Mutating a nanobody against a bacterial rhodanese domain-containing protein

A phenylalanine on the last helix of the target, a bacterial rhodanese domain-containing protein, marked the middle of the site. Methionines and glutamines lay along the same helix, with a proline and several basic residues nearby. All structures and binding changes described here were computed from predicted interfaces, and none was measured.

Target sequence: MTQIGIIDANDFVSVLKENSNLNILDIRTAIEFENLSLDYPVTHTPLHEINVKEHPKTDKETYILCKAGPRAFKLAEALATNGHENLIVIDGGMISCKSCGAAVKESNTPAPMEEIMQAVQSSFQKFMMDNS

Starting nanobody (VHH): QVQLVESGGGLVQAGGSLRLSCTASGYDFSRGSMAWYRQAPGKERELVAAILSDGTAQYADSVKGRFTISRDNTKNTVSLQMDSLKPEDTAVYYCNANDIDYYDDRPRDFWGQGTQVTVSS

A model of the two together, with the target as the first chain:
Amino acid sequence: MTQIGIIDANDFVSVLKENSNLNILDIRTAIEFENLSLDYPVTHTPLHEINVKEHPKTDKETYILCKAGPRAFKLAEALATNGHENLIVIDGGMISCKSCGAAVKESNTPAPMEEIMQAVQSSFQKFMMDNS
Amino acid sequence: QVQLVESGGGLVQAGGSLRLSCTASGYDFSRGSMAWYRQAPGKERELVAAILSDGTAQYADSVKGRFTISRDNTKNTVSLQMDSLKPEDTAVYYCNANDIDYYDDRPRDFWGQGTQVTVSS
């Protein structure tokens, strides 16, 4: 069974600064992504849009980014169970990446916290229903 | 301290009906999804019905058309109306709530202790 890698946000930010070709999968909701995202090319696929049995496999390292880490780890577990390899969860997620000095794009008019919370709940619930 | 308490189980004849209820304390049902699972002896626990915070409901194929899940956020309850019951519906039924903690992004699962439903032929 392929082990899931974990990278600390400090180390990840250093890797970002040294590399222009990282494969980063941001699984946060659209509302979260619009409020705050890496100023770095990512694949943005909200968690609720991922079907783990149909998600493309790759030999390249895939860095999975969520808000704080645990959503990314939940996806990584489901993908690993379905034969995916080279999965790396960013510990501390987007919040820690920003705190550690990652370049970001940030909205001047962020959505209210309650709206974000509901979107995150719905996204997680749909992922669990679709992939259980 | 979250507690989910099921009620409404019991013994019923095949073709009959039961209504299960689950009431939460220490948890606001409007935040997450609610579900009913069941487990028959020697079987794995299986999803029966789920209802999202927006009211969208999903059902296992084996219960579609017979069971109806509903939620009442003002009473912090989720209910399962079970009609046209069959002996194969016999199981312990568990209330489940799940959400994701926004601040630490951690999935949270809460389970009741279960209520027995027995359907006699």

Residues are numbered sequentially along each chain, without an antibody numbering scheme. Mutations always refer to the nanobody, and each variant was compared with the parent sequence, meaning the best design up to that point.

In the starting model, the nanobody's CDR3 loop made most of the contacts, reaching target Phe124, its helical neighbours and the stretch from Lys67 to Arg71. CDR1 and CDR2 rested against target Gln125 and Met129.

Variant 1. S33Q, A50F and D105L were computed against the parent sequence, and the outcome was strongly negative for binding. No reliable pose emerged. In CDR3, Asp105 had formed a salt bridge with target Arg71 and a hydrogen bond to the backbone of target Ala68, neither of which a leucine side chain can make. Ser33 in CDR1 had lain against target Gln125, and Ala50 in CDR2 had grazed target Met129. Both became larger, so crowding may also have contributed.

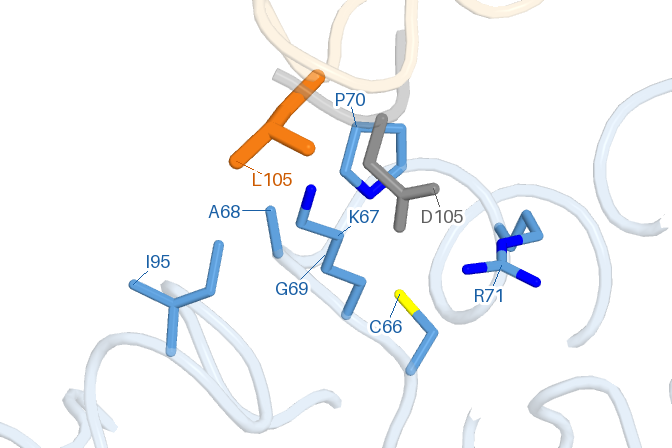
D105L beside target Lys67, Ala68, Pro70 and Arg71, with the old side chain gray, the new one orange and target residues blue. The close-ups each come from a single predicted structure, whose polar contacts are dashed; the text counts only contacts that most of the models share.

Variant 2. The L52V, N98A, Y102D variant looked, in prediction, like neither a better nor a worse binder than the parent sequence, and was not kept. Valine at CDR2 position 52 retained the contacts with target Gln125 and Met129, while CDR3 position 98 remained marginal. Tyr102 in CDR3 had covered target Lys67, Met113, Ile116 and Met117 and made a backbone hydrogen bond to Lys67; aspartate kept only Met117. The nanobody also lost its Tyr103 bond to target Lys67 and its Asp105 contacts with target Ala68, while its Arg106 reached target Pro70. The contacts did not explain why so many losses cost so little.

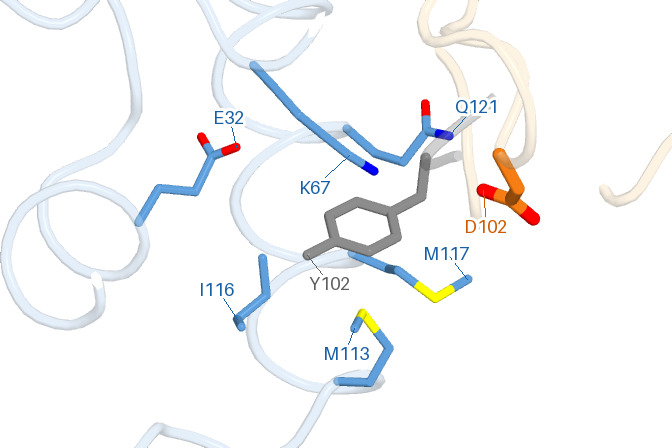
Y102D with target Lys67, Met113, Ile116 and Met117.

Variant 3. The predicted bottom line on N98S with D105L was much poorer binding. The model could not place the nanobody with confidence. Asn98 had only brushed target Phe124 and Gln125, and alanine there had been tolerated in variant 2. That left the loss of the Asp105 carboxylate, paired with target Arg71, as the likelier cause.

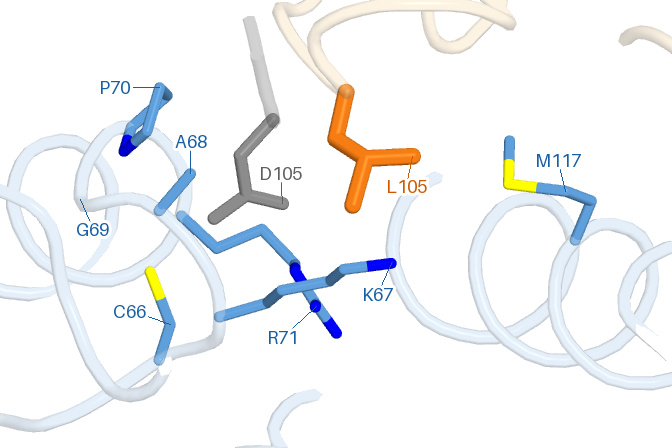
D105L with target Ala68, Pro70 and Arg71.

Variant 4. As far as modelled binding went, S53R with Y102K was detrimental, and the pose became uncertain. Ser53 in CDR2 had sat at the edge of target Ser122 and Gln125, where arginine would add bulk. Lysine at 102 would bring a positive charge near target Lys67. Since aspartate had been tolerated there, repulsion was a more plausible explanation than loss of the ring alone.

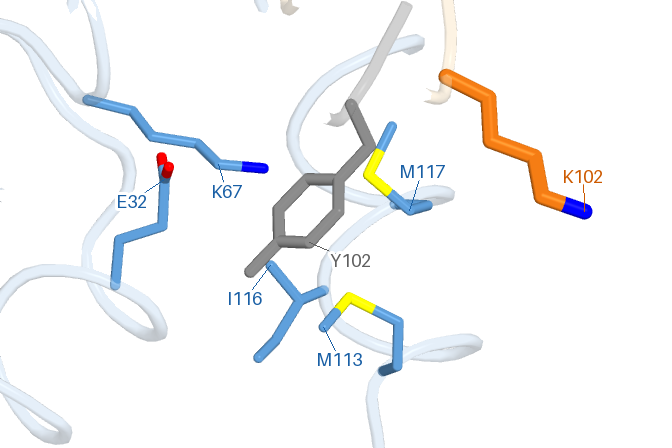
Y102K with target Glu32, Lys67, Met113 and Met117.

Variant 5. Y102Q with Y103F, computed against the parent sequence, came out negative for binding. No dependable pose was found. Both CDR3 tyrosines had bonded to target Lys67 through backbone atoms, which the replacements still possessed. Glutamine offered less surface for the target's methionine-rich patch, but so had the tolerated aspartate, and the contacts left this result unexplained.

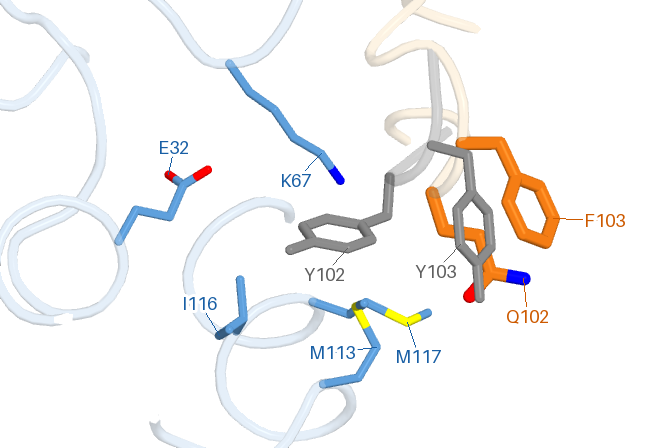
Y102Q and Y103F with target Lys67, Met113, Ile116 and Met117.

Variant 6. The R31Y, Y103F, D105F variant looked like a far worse binder than the parent sequence in the model, which gave it no settled pose. Arg31 in CDR1 had only skimmed target Met117, Gln121 and Gln125, and Tyr103 lost just a hydroxyl. Phenylalanine at 105 put a large nonpolar ring in place of the acid paired with target Arg71, again a likely source of trouble.

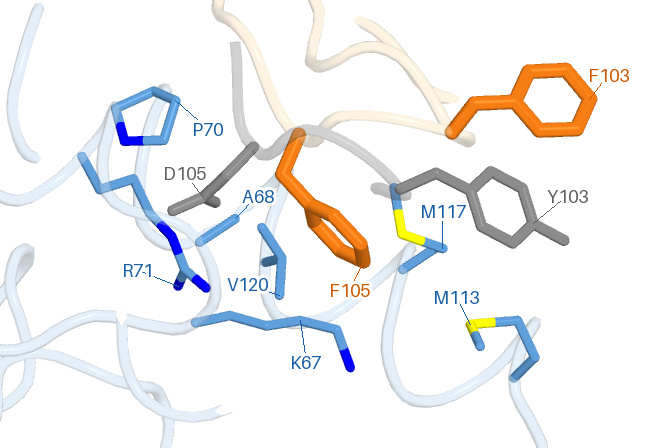
D105F and Y103F with target Lys67, Ala68, Pro70 and Arg71.

Variant 7. For Q58W, N98T and Y103W, the computed bottom line was poorer binding. Gln58 in CDR2 had rested on target Met129, Asn98 had been just within reach of target Phe124, and Tyr103 had bonded to target Lys67. Two tryptophans and a branched threonine may have been hard to accommodate, but without a trustworthy pose none could be singled out.

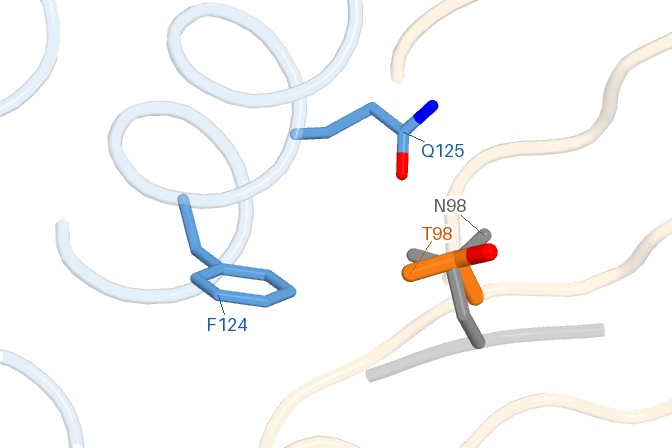
N98T with target Phe124 and Gln125.

Variant 8. For predicted binding to the target, the combination of R31H, S53D and D104E was detrimental. The binding mode was left unresolved. All three original residues had been peripheral: Arg31 and Ser53 near the target's last helix, and CDR3 Asp104 near target Ala68 and Pro70. The mutations made the nanobody more negative, but such faint contacts offered no clear reason for the decline.

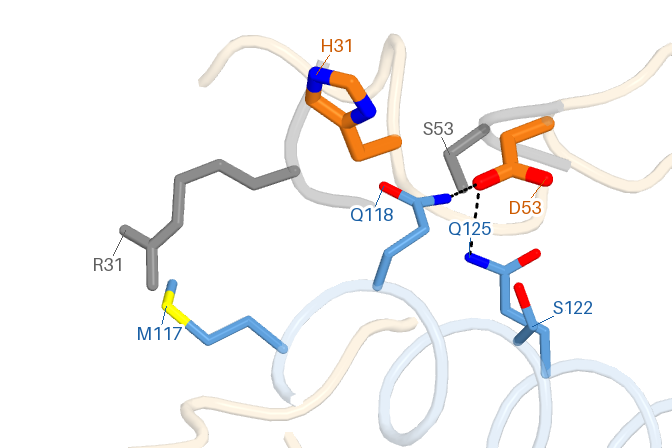
R31H and S53D with target Met117, Gln118, Ser122 and Gln125.

Variant 9. Computing S33P, Y102K and D105N against the parent sequence gave a strongly negative outcome for binding. No credible complex was obtained. Asparagine kept the size of Asp105 but lacked the charge to pair with target Arg71. Lysine at 102 again risked repelling target Lys67, and proline could have distorted the nanobody backbone where Ser33 had met target Gln125.

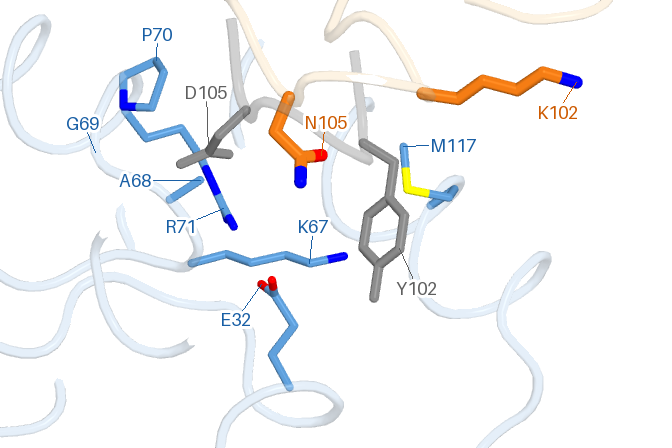
D105N and Y102K with target Lys67, Ala68, Pro70, Arg71 and Met117.

Variant 10. The R31G, Q58H, I100F variant was predicted to be a far better binder than the parent sequence, and replaced it. In CDR3, Phe100 kept the contacts that isoleucine had made with target Arg71, Val120 and Phe124, while giving up those with target Gln121. A ring plausibly suited this spot, between an aromatic side chain and an arginine's flat, charged end. Gly31 made a backbone hydrogen bond to target Gln125, perhaps because removing the long arginine allowed a closer approach. His58 stayed on target Met129.

Elsewhere, nanobody Ser53 bonded to target Gln125, Asn98 met target Met128, and framework Tyr37 reached target Ser132. Nanobody Leu52 left target Met129, and Tyr103 and Asp105 lost their hydrogen bonds to target Lys67 and Ala68. The interface seemed to have shifted toward the end of the helix, and the gain belonged to the three mutations jointly.

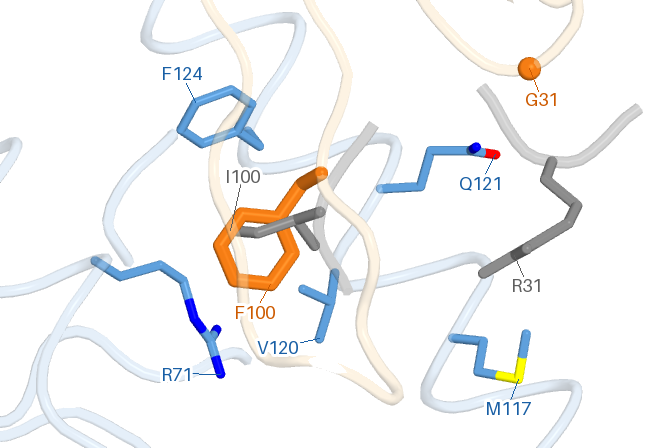
I100F and R31G with target Arg71, Val120, Gln121 and Phe124.

Variant 11. The modelled bottom line on R106Y with P107L was improved binding, and both CDR3 mutations were carried forward. Pro107 had touched target Pro70 and Phe124; leucine kept both and extended to target Lys74, consistent with a longer nonpolar side chain filling the space between them. Position 106 had no lasting target contact before or after, though it could have influenced loop shape. Nanobody Asp105 gained contact with target Lys67 and Asp109 with target Lys74, and both pairs formed salt bridges in this new parent sequence. Gly31 lost its bond to target Gln125 and bonded to target Gln121.

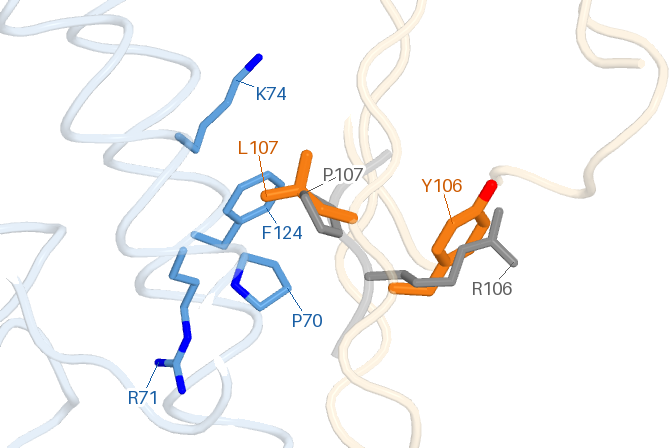
P107L and R106Y with target Pro70, Arg71, Lys74 and Phe124.

Variant 12. In terms of expected binding, N98D, F100M and D105N together were severely detrimental. The pose could no longer be trusted. Asp98 introduced a charge where asparagine had lain against nonpolar target Phe124 and Met128. Met100 replaced the ring beside target Arg71 and Val120 with a flexible chain, and Asn105 could not form the salt bridge to target Lys67. Any of these could have been costly.

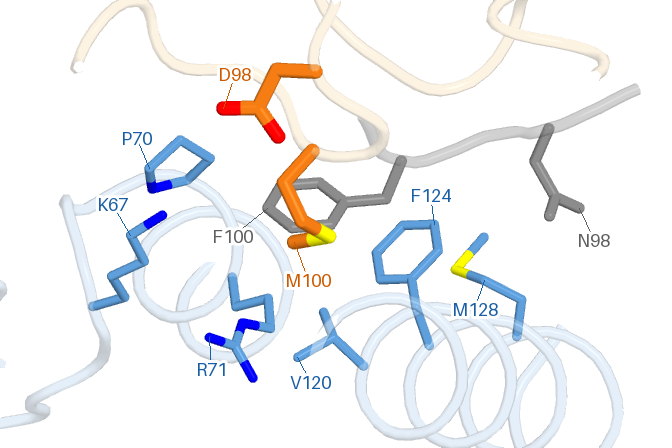
F100M and N98D with target Arg71, Val120, Phe124 and Met128.

Variant 13. L52D with H58Y was computed against the parent sequence and proved strongly negative for binding. No convincing pose remained. Leu52 had provided a nonpolar surface against target Gln125, and burying aspartate there would probably cost it water without supplying an opposite charge. Tyrosine may also have been too large where His58 had touched target Met129.

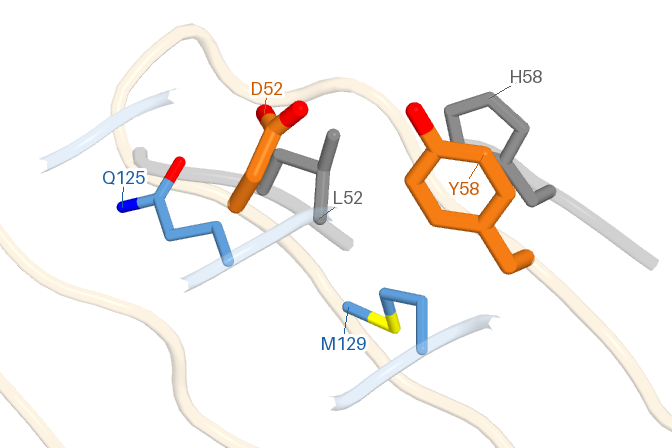
H58Y and L52D with target Gln125 and Met129.

Variant 14. The H58Q, L107P variant, which restored two starting residues, looked like a far worse binder than the parent sequence in prediction. Gln58 still met target Met129, while Pro107 kept target Pro70 and Phe124 but lost Lys74. In the nanobody framework, Tyr37 lost a hydrogen bond to the backbone of target Met128, and Glu44 lost a salt bridge with target Lys53. Gly31 switched from target Gln121 back to Gln125, Leu52 regained target Met129, and CDR3 Asp99 bonded to target Gln121. His58, Leu107 or both had apparently helped to hold the framework against the target.

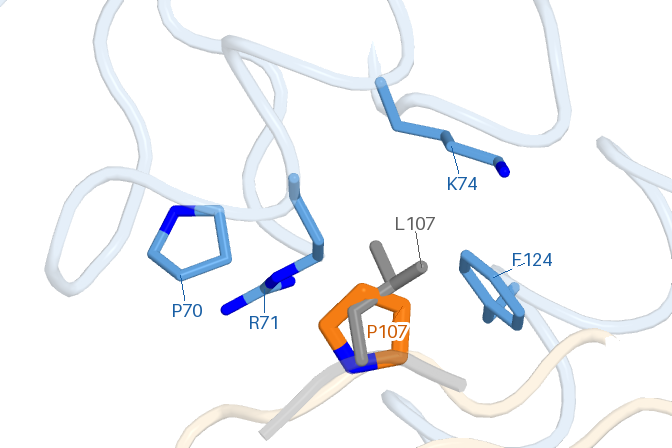
L107P with target Pro70, Arg71, Lys74 and Phe124.

Variant 15. The bottom line predicted for D105E with D109E was much poorer binding, with no well-defined pose. Asp105 had paired with target Lys67 while fitting against target Ala68 and Pro70. Asp109, also in CDR3, had paired with target Lys74 beside target Met128. Glutamate preserved both charges but added a carbon to each side chain, suggesting that reach mattered as well as charge in at least one position.

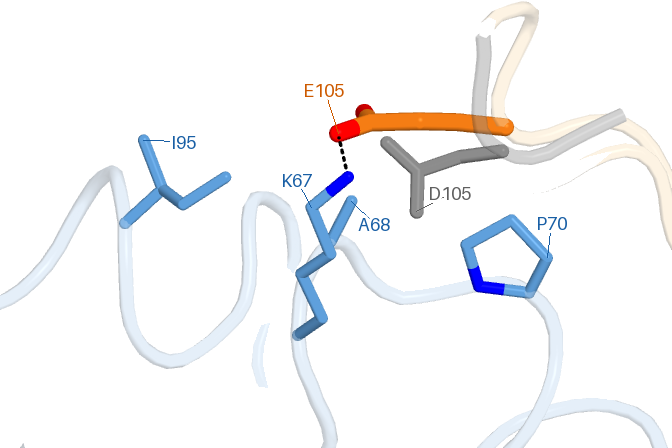
D105E with target Lys67, Ala68 and Pro70.

Variant 16. As far as computed binding went, L52V with Y103L was neutral, and the parent sequence was retained. Val52 stayed on target Gln125 and added target Met129. Tyr103 had only loosely approached target Lys67, Met113 and Met117, and leucine settled against Met117. Both positions seemed to accept a smaller nonpolar side chain.

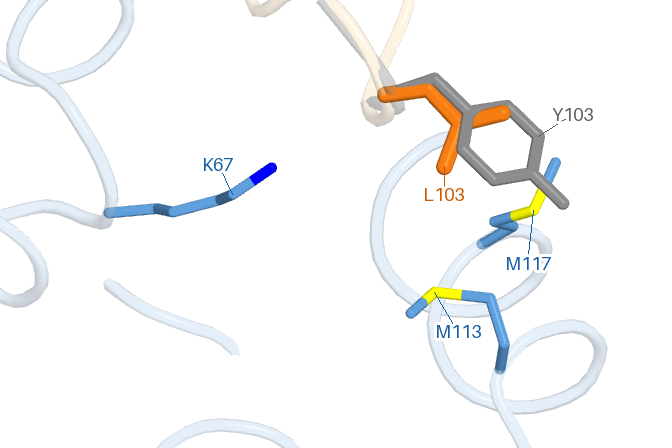
Y103L with target Lys67, Met113 and Met117.

Variant 17. S33E, S53A and F100L, computed against the parent sequence, were strongly negative for binding. The model found no secure placement. Glu33 brought bulk and charge to the contact with target Gln125, and Ala53 lacked the hydroxyl that had bonded to that same glutamine. Leu100 removed the ring from among target Arg71, Val120 and Phe124. Their separate effects could not be told apart.

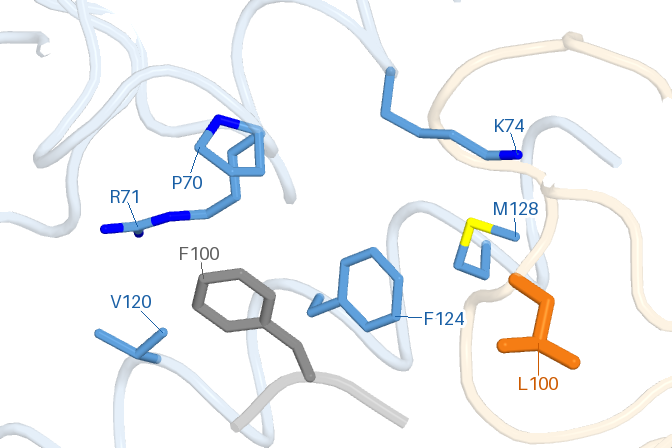
F100L, laid onto the parent sequence's pose, with target Arg71, Val120 and Phe124.

The best design overall was variant 11, carrying R31G, Q58H, I100F, R106Y and P107L. Its interface was modelled with confidence, and it was predicted to bind far better than the starting nanobody.

Final sequence: QVQLVESGGGLVQAGGSLRLSCTASGYDFSGGSMAWYRQAPGKERELVAAILSDGTAHYADSVKGRFTISRDNTKNTVSLQMDSLKPEDTAVYYCNANDFDYYDDYLRDFWGQGTQVTVSS

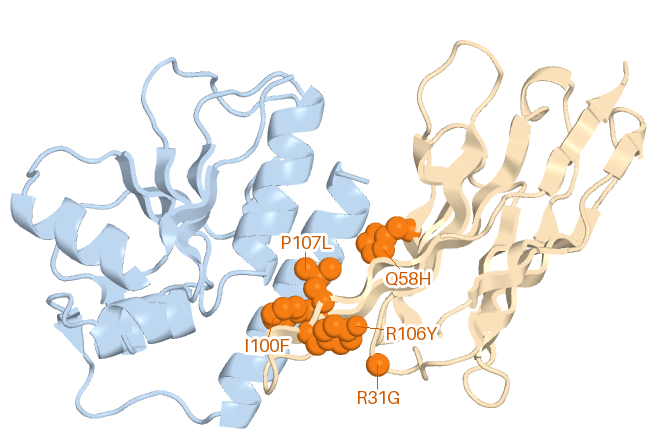
The whole final complex, with the target pale blue, the nanobody pale orange and side chains that differ from the start as orange spheres.

The predictions favored a nanobody that surrounded target Phe124 with uncharged CDR3 side chains: aromatic Phe100 toward target Arg71 and Val120, Leu107 toward target Pro70 and Lys74, and Asn98 toward target Met128. Beside these, they favored short acids, with Asp105 facing target Lys67 and Asp109 facing target Lys74. Every variant that replaced Asp105 fared far worse, although it was never mutated alone. Nanobody Tyr102 covered the target's Met113 to Val120 patch, but its ring had appeared dispensable in the starting background.

Along the target helix, the preferred nanobody had small residues, Gly31, Ser33 and Ser53, at target Gln121 and Gln125, with leucine or valine at 52 and His58 on target Met129. Framework Tyr37, Glu44, Leu47 and Trp111 extended the interface to the helix end and to target Lys53. The changes to avoid, all inferred from combined mutations, were neutralizing or lengthening Asp105, removing the ring at 100, placing lysine at 102, and adding bulk or charge against target Gln125.